The target was a glutaredoxin from an unclassified member of Candidatus Omnitrophota, possibly one domain of a longer protein. The site comprised a loop near the N-terminus and the helix following it. The binder was a nanobody, and all structures and binding effects described here came from computation rather than experiment. Numbering is sequential along each chain, not by an antibody scheme.

Target sequence: MPALTLYYRDTCPYCQKVLNHLKQANISVTMKNVETAPANREELITIGGKGQIPCLVIDGKALYESDGIVTWFKKNYKK

Starting nanobody: QVQLQESGGGLVQPGGSLRLSCAASGSISDDDYVGWYRQAPGKQREPVAISITEDDTRYAEPVKGRFTISRDNAQNKVYLQMNSLKPEDTAVYYCWLLESSSDHISWGQGTQVTVSS

Predicted starting complex, target first:
Amino acid sequence: MPALTLYYRDTCPYCQKVLNHLKQANISVTMKNVETAPANREELITIGGKGQIPCLVIDGKALYESDGIVTWFKKNYKK
Amino acid sequence: QVQLQESGGGLVQPGGSLRLSCAASGSISDDDYVGWYRQAPGKQREPVAISITEDDTRYAEPVKGRFTISRDNAQNKVYLQMNSLKPEDTAVYYCWLLESSSDHISWGQGTQVTVSS
């Protein structure tokens, strides 16, 4: 299984779309809140080139956009 | 598709209060996420508040302690109580609804809030 880290903020509806999918699918990943810990946004910018959220980092490679992230989980994540 | 309509915006002096309302054309389920965004002229839209459940609410840092989101699912309404308003709160405020069953996000048309002396 690849290393997965989700960069997010609680008050963003597109972040909540991803979180709702993970909740419904009973998926647990490393979570990094960029609002409560500003260093997480700096880390994301270093990895992916921009601080846009939500972002899923897959083995160190950034995947932006909530619909793409949900699609990735549906196709690639196996329990 | 649920339609959302905001009301309650206006002009207010610094330190004042406003209560925004958002009427939904359909049912708001206990499992749905509701929230508020705002956009000041020339700036990106930014989150304000979310109600994850009736009892689980979260706020963006600039508004913590001053704004309160609430919902009345029986009346299909979402509210934002805004206290201790500052000029930097001036923006168009949008409510939004994420339908938990469909992952669909609906947006309101926005209501203008202007905080100026």

Initially, nanobody Pro47, Ile50 and Arg58 met the target's loop at Arg9, Asp10 and Thr11, while Tyr37, Trp96, Ile105 and Trp107 gathered around the target's Pro13. Further along the helix, the target's Gln16, Lys17, Asn20 and Gln24 faced CDR3 and Tyr33 of CDR1. Each variant carried one nanobody substitution and was compared with the reference, the best design up to that point.

The first variant was Ile50→Leu in CDR2, where isoleucine lay against the target's Asp10, Thr11 and Gln16. Predicted binding was weaker. Leucine touched the same residues, but the nanobody's Ser100 lost a side-chain hydrogen bond to the target's Gln24. Moving the side-chain branch may have subtly altered how the nanobody sat.

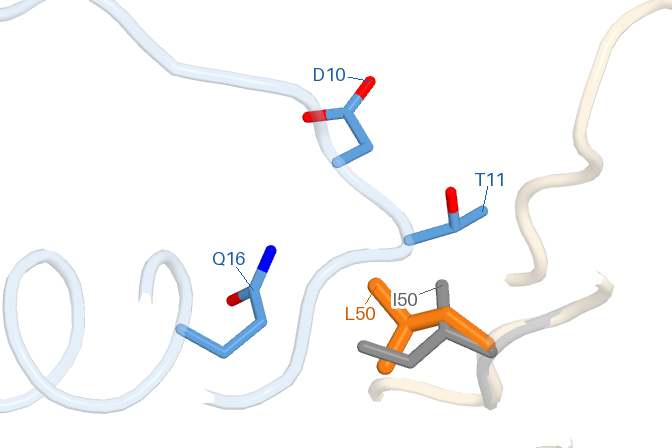
Ile50→Leu beside target Asp10, Thr11 and Gln16, with the old side chain gray, the new one orange and target residues blue. In every panel, a dashed line is a polar contact in that particular model; the text counts only contacts that most of the models share.

Arg58→His, also in CDR2, replaced a residue that packed against the target's Asp10 and formed a salt bridge with it. The modelled interface improved, and this variant became the reference. Histidine kept the packing without the salt bridge, and the nanobody shifted, trading several contacts along the helix. A compact ring may have fitted here better than a long, flexible cation.

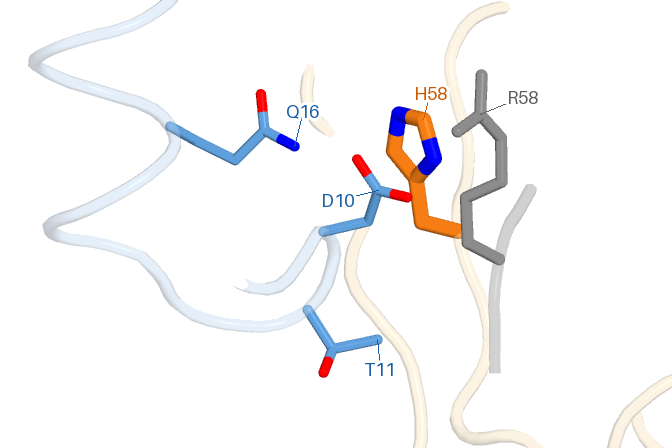
Arg58→His with target Asp10, Thr11 and Gln16.

Ser101→Arg altered a CDR3 residue with no consistent target contact. Predicted binding was essentially unchanged, and serine stayed. Arginine found no lasting partner either.

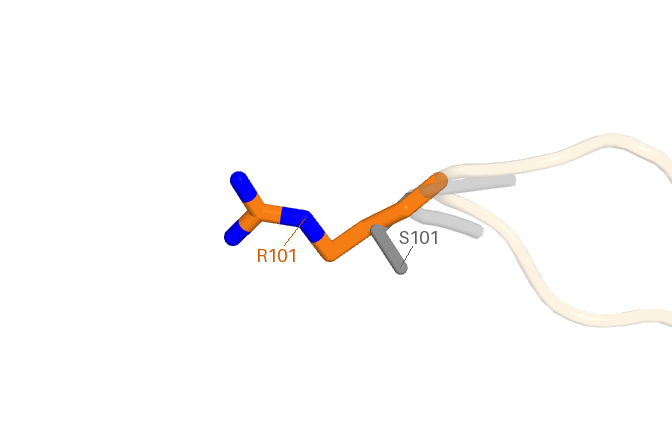
Ser101→Arg, with no target residue near enough to be shown.

Tyr33→Arg replaced a ring that now rested on the target's Gln16 and Lys17 and hydrogen-bonded to the Gln16 backbone. The modelled interface was about as good as before, so tyrosine remained. Arginine hydrogen-bonded to Gln16 and Asn20, but the pose moved and the nanobody's Glu61 lost its hold on the target's Glu35. Gains and losses apparently cancelled.

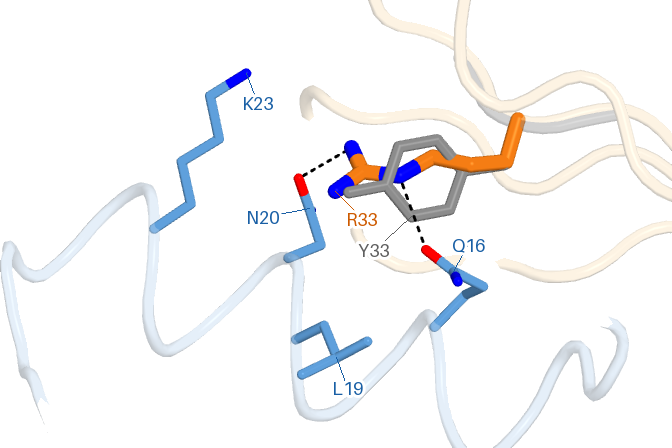
Tyr33→Arg with target Gln16, Leu19, Asn20 and Lys23, the earlier binder overlaid on the new pose.

In CDR3, Asp103→Trp removed a carboxylate that formed a salt bridge with the target's Lys17 but also lay near its negatively charged Asp67. This was predicted to impair binding severely. Tryptophan leaned on Asn20 instead, and nanobody Tyr33 and Leu98 also lost touch with Lys17. The bulky indole probably could not preserve the packing around that lysine.

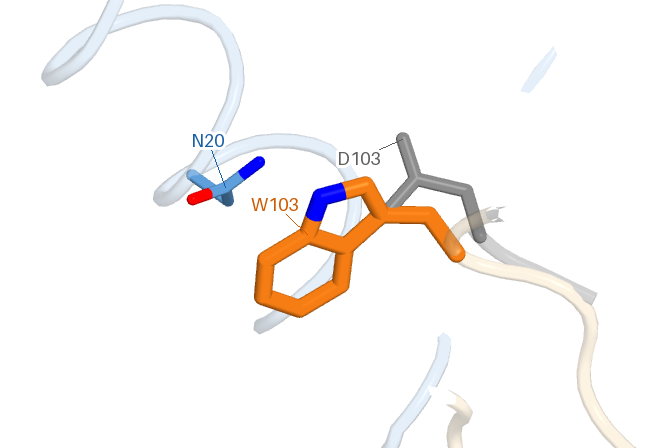
Asp103→Trp with target Asn20, the earlier binder overlaid on the new pose.

His58→Asn exchanged the ring lying against the target's Asp10 for a small amide. The modelled interface deteriorated sharply. No reliable binding arrangement emerged, so contacts offered no explanation, although asparagine may have provided too little packing surface.

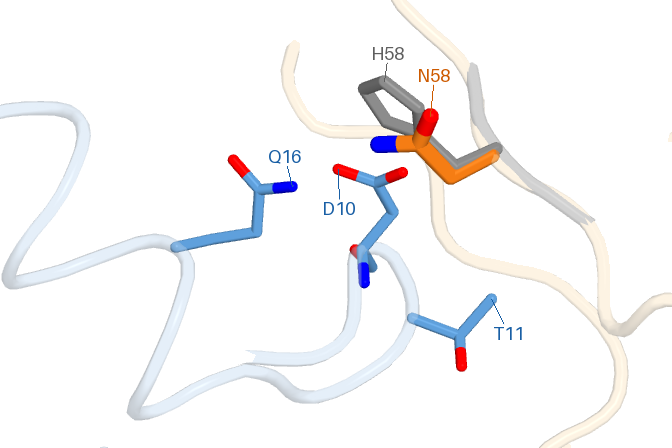
His58→Asn, overlaid on the reference pose, with target Asp10, Thr11 and Gln16.

Leu98→Trp enlarged a CDR3 residue that sat against the target's Pro13 and Lys17. Predicted binding was much weaker. The complex could not be modelled with confidence; plausibly, the indole was too large for this central position.

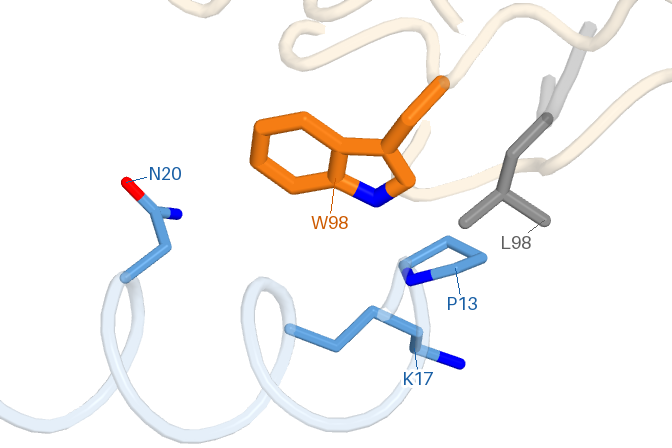
Leu98→Trp with target Pro13, Lys17 and Asn20.

Asp103→Asn neutralized the side chain that paired with the target's Lys17 close to Asp67. Predicted binding was stronger, and the substitution entered the reference alongside His58. In a shifted pose, asparagine still packed against Lys17 and hydrogen-bonded to its backbone and to Asn20. An amide can donate hydrogen bonds and avoids repulsion from Asp67, advantages that likely outweighed the salt bridge.

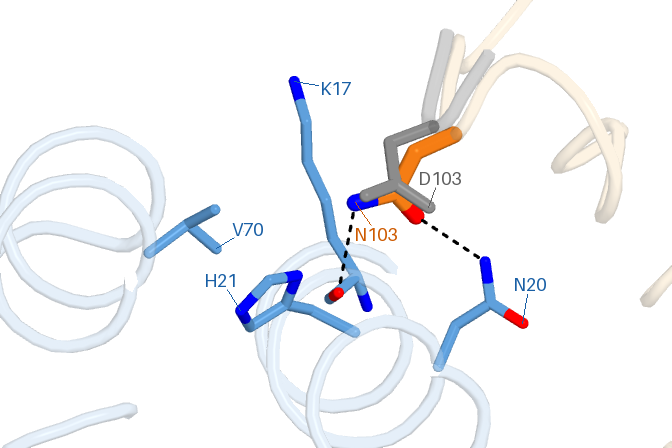
Asp103→Asn with target Lys17, Asn20, His21 and Val70, the earlier binder overlaid on the new pose.

Ser100→Asn changed a CDR3 residue that used both backbone and side chain to hydrogen-bond with the target's Asn20 and Gln24. The modelled interface deteriorated markedly. Asparagine retained only a side-chain bond to Asn20 and a backbone bond to Gln24, suggesting that the full network depended on serine's short reach.

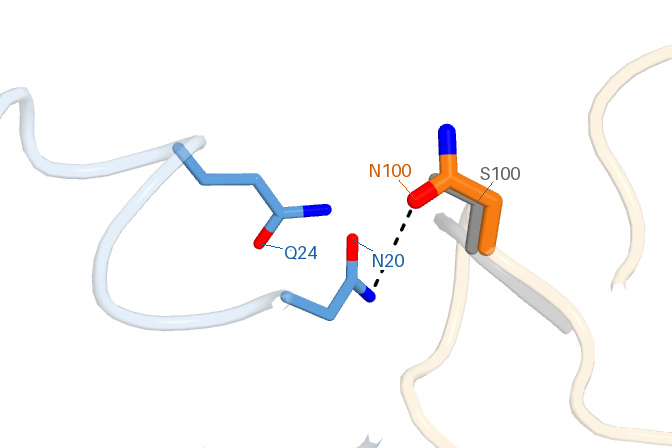
Ser100→Asn with target Asn20 and Gln24.

Ile50→Pro returned to the residue covering the target's Asp10, Thr11 and Gln16. It was predicted to impair binding greatly. Proline made no stable contact, the pose moved, and nanobody Pro47 parted from the target's Arg9. Proline probably lacked the necessary reach and may have distorted the strand.

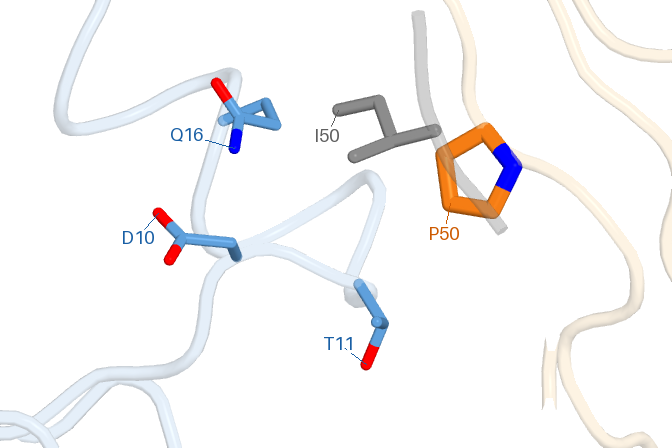
Ile50→Pro with target Asp10, Thr11 and Gln16.

Tyr33→Arg was then tested with Asn103 in place, where tyrosine packed against the target's Gln16 and Asn20 and hydrogen-bonded to Asn20. The substitution was predicted to improve binding and was carried forward. Arginine hydrogen-bonded to both amides, and nanobody Ile52 gained contact with Gln16. Unlike before, no contacts were sacrificed elsewhere, perhaps because this reference already held a pose that suited arginine.

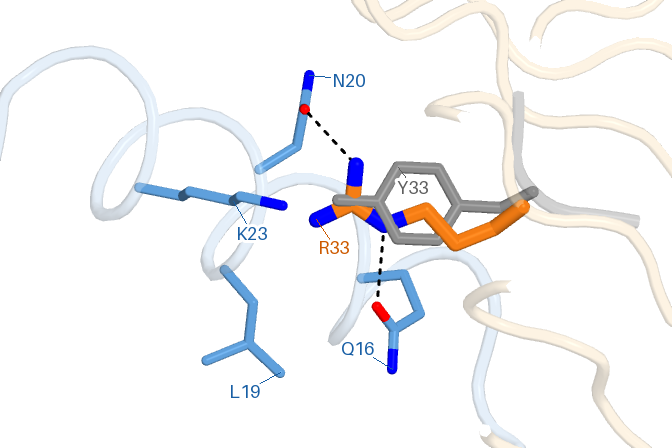
Tyr33→Arg with target Gln16, Leu19, Asn20 and Lys23.

Arg33→Ile put a hydrocarbon in place of the side chain bridging the target's Gln16 and Asn20. Predicted binding weakened. Isoleucine merely packed against Gln16, and nanobody Ile52 lost its contact there. The two amides seemed to favor a long partner capable of hydrogen bonding.

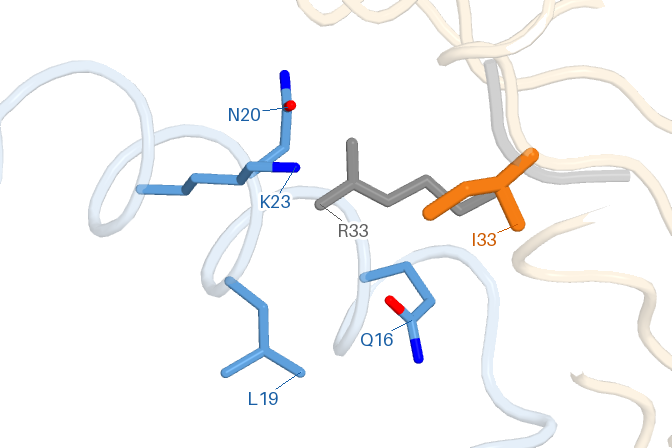
Arg33→Ile with target Gln16, Leu19, Asn20 and Lys23.

His58→Asp placed a carboxylate where histidine met the target's Asp10. Predicted binding was far weaker, and no dependable pose was found. Charge repulsion was a plausible contributor, but neutral asparagine had also fared badly, so reduced packing surface may have mattered too.

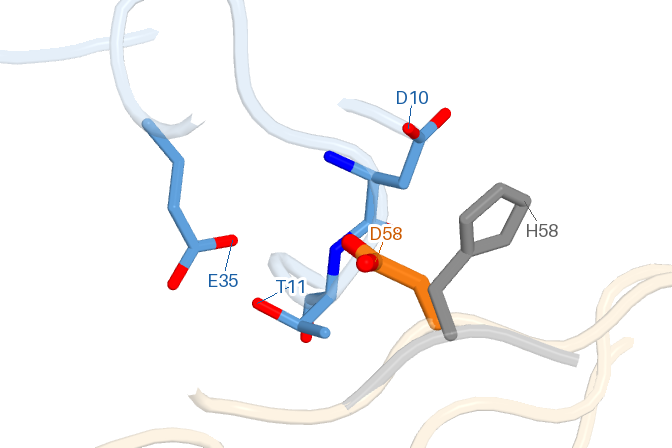
His58→Asp, overlaid on the reference pose, with target Asp10, Thr11 and Glu35.

Leu98→Pro altered a residue that now lay against the target's Gln16 and Lys17. The modelled interface deteriorated substantially. Proline touched only Asn20, while nanobody Arg33 lost its hydrogen bond to Asn20 and approached the target's positively charged Lys23. Together with the tryptophan result, this suggested a space closely matched to leucine.

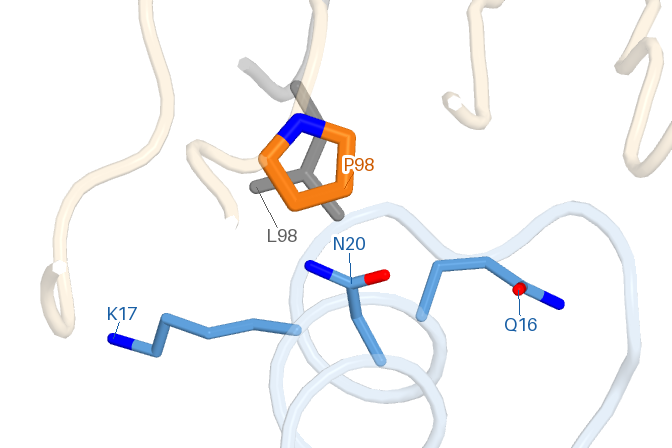
Leu98→Pro with target Gln16, Lys17 and Asn20.

Ser101→Arg was revisited with serine now grazing the target's Gln24. It made no appreciable difference to predicted binding and was not adopted. Arginine likewise only brushed Gln24, consistent with a peripheral position.

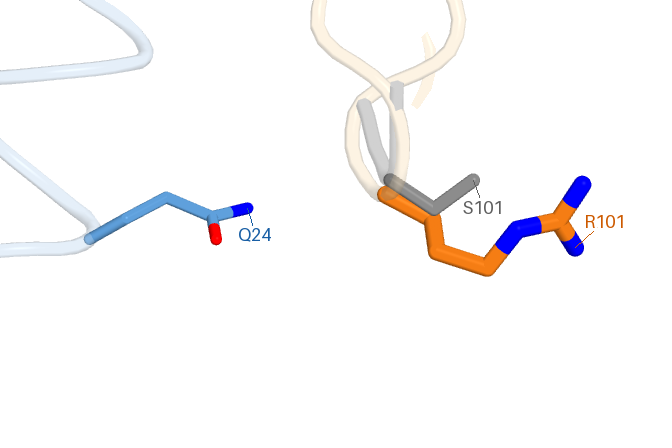
Ser101→Arg with target Gln24.

Glu99→Thr shortened a CDR3 residue in marginal contact with the target's Asn20. Predicted binding held level, and glutamate was kept. Threonine had no persistent contact, implying that the original one contributed little.

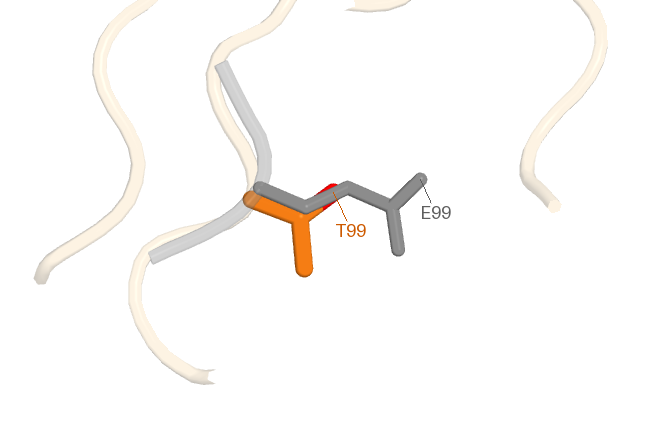
Glu99→Thr, with no target residue near enough to be shown.

Asn103→Tyr replaced the amide that packed against and hydrogen-bonded with the target's Lys17 and Asn20. The modelled interface neither improved nor deteriorated appreciably, and asparagine stayed. Tyrosine packed against Lys17, His21 and Val70 and hydrogen-bonded to His21 and Gln24, but nanobody Ser100 lost its side-chain bonds, probably offsetting the gain. Unlike tryptophan, tyrosine kept contact with Lys17, so size alone did not appear decisive here.

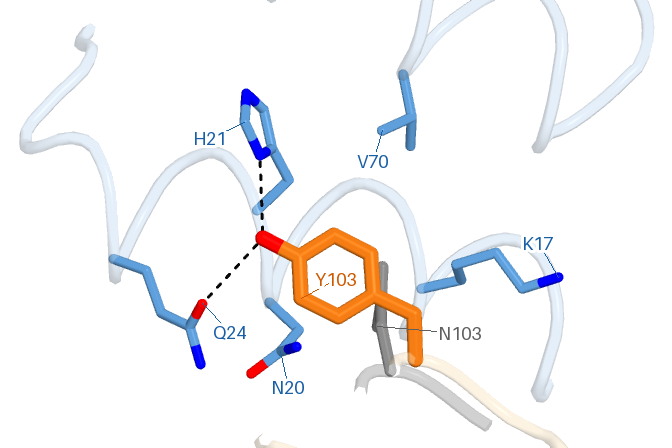
Asn103→Tyr with target Lys17, Asn20, His21, Gln24 and Val70.

The best design combined Tyr33→Arg, Arg58→His and Asp103→Asn. Its interface was modelled with confidence, and its predicted binding was far stronger than that of the starting nanobody.

Final nanobody: QVQLQESGGGLVQPGGSLRLSCAASGSISDDDRVGWYRQAPGKQREPVAISITEDDTHYAEPVKGRFTISRDNAQNKVYLQMNSLKPEDTAVYYCWLLESSSNHISWGQGTQVTVSS

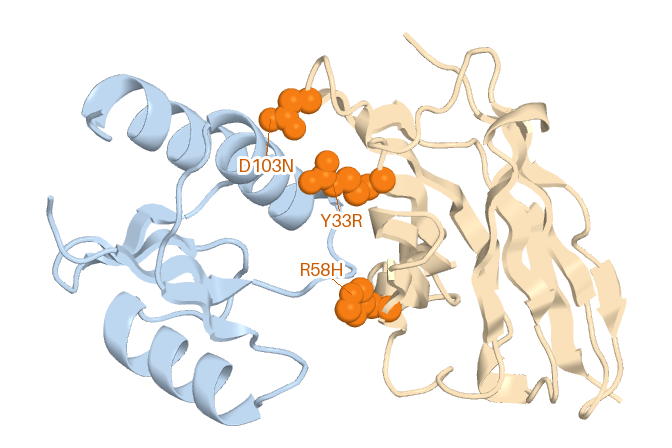
The final complex, with the target pale blue, the nanobody pale orange and the substituted side chains as orange spheres.

Overall, the predictions favored close packing at the target's loop and well-placed hydrogen bonds along its helix. At the loop, they preferred isoleucine at nanobody position 50 and histidine at 58, against the target's Asp10. Nanobody Tyr37, Trp96, Ile105 and Trp107 formed a hydrophobic cradle for the target's Pro13, although none was varied. Along the helix, the preferred nanobody residues were leucine at 98 against Gln16 and Lys17, a small serine at 100 bonding to Asn20 and Gln24, and a neutral hydrogen-bonding residue at 103, either asparagine or tyrosine. Arginine at 33 bridged the target's Gln16 and Asn20, but helped only once Asn103 was present. Positions 99 and 101 were indifferent to the changes tried.

The predictions argued against proline at 50 or 98, tryptophan at 98 or 103, asparagine or aspartate at 58, asparagine at 100, isoleucine at 33 and even the conservative leucine at 50. Neither starting salt bridge proved necessary in the models: this site appeared to reward fit and hydrogen-bond geometry more than charge pairing.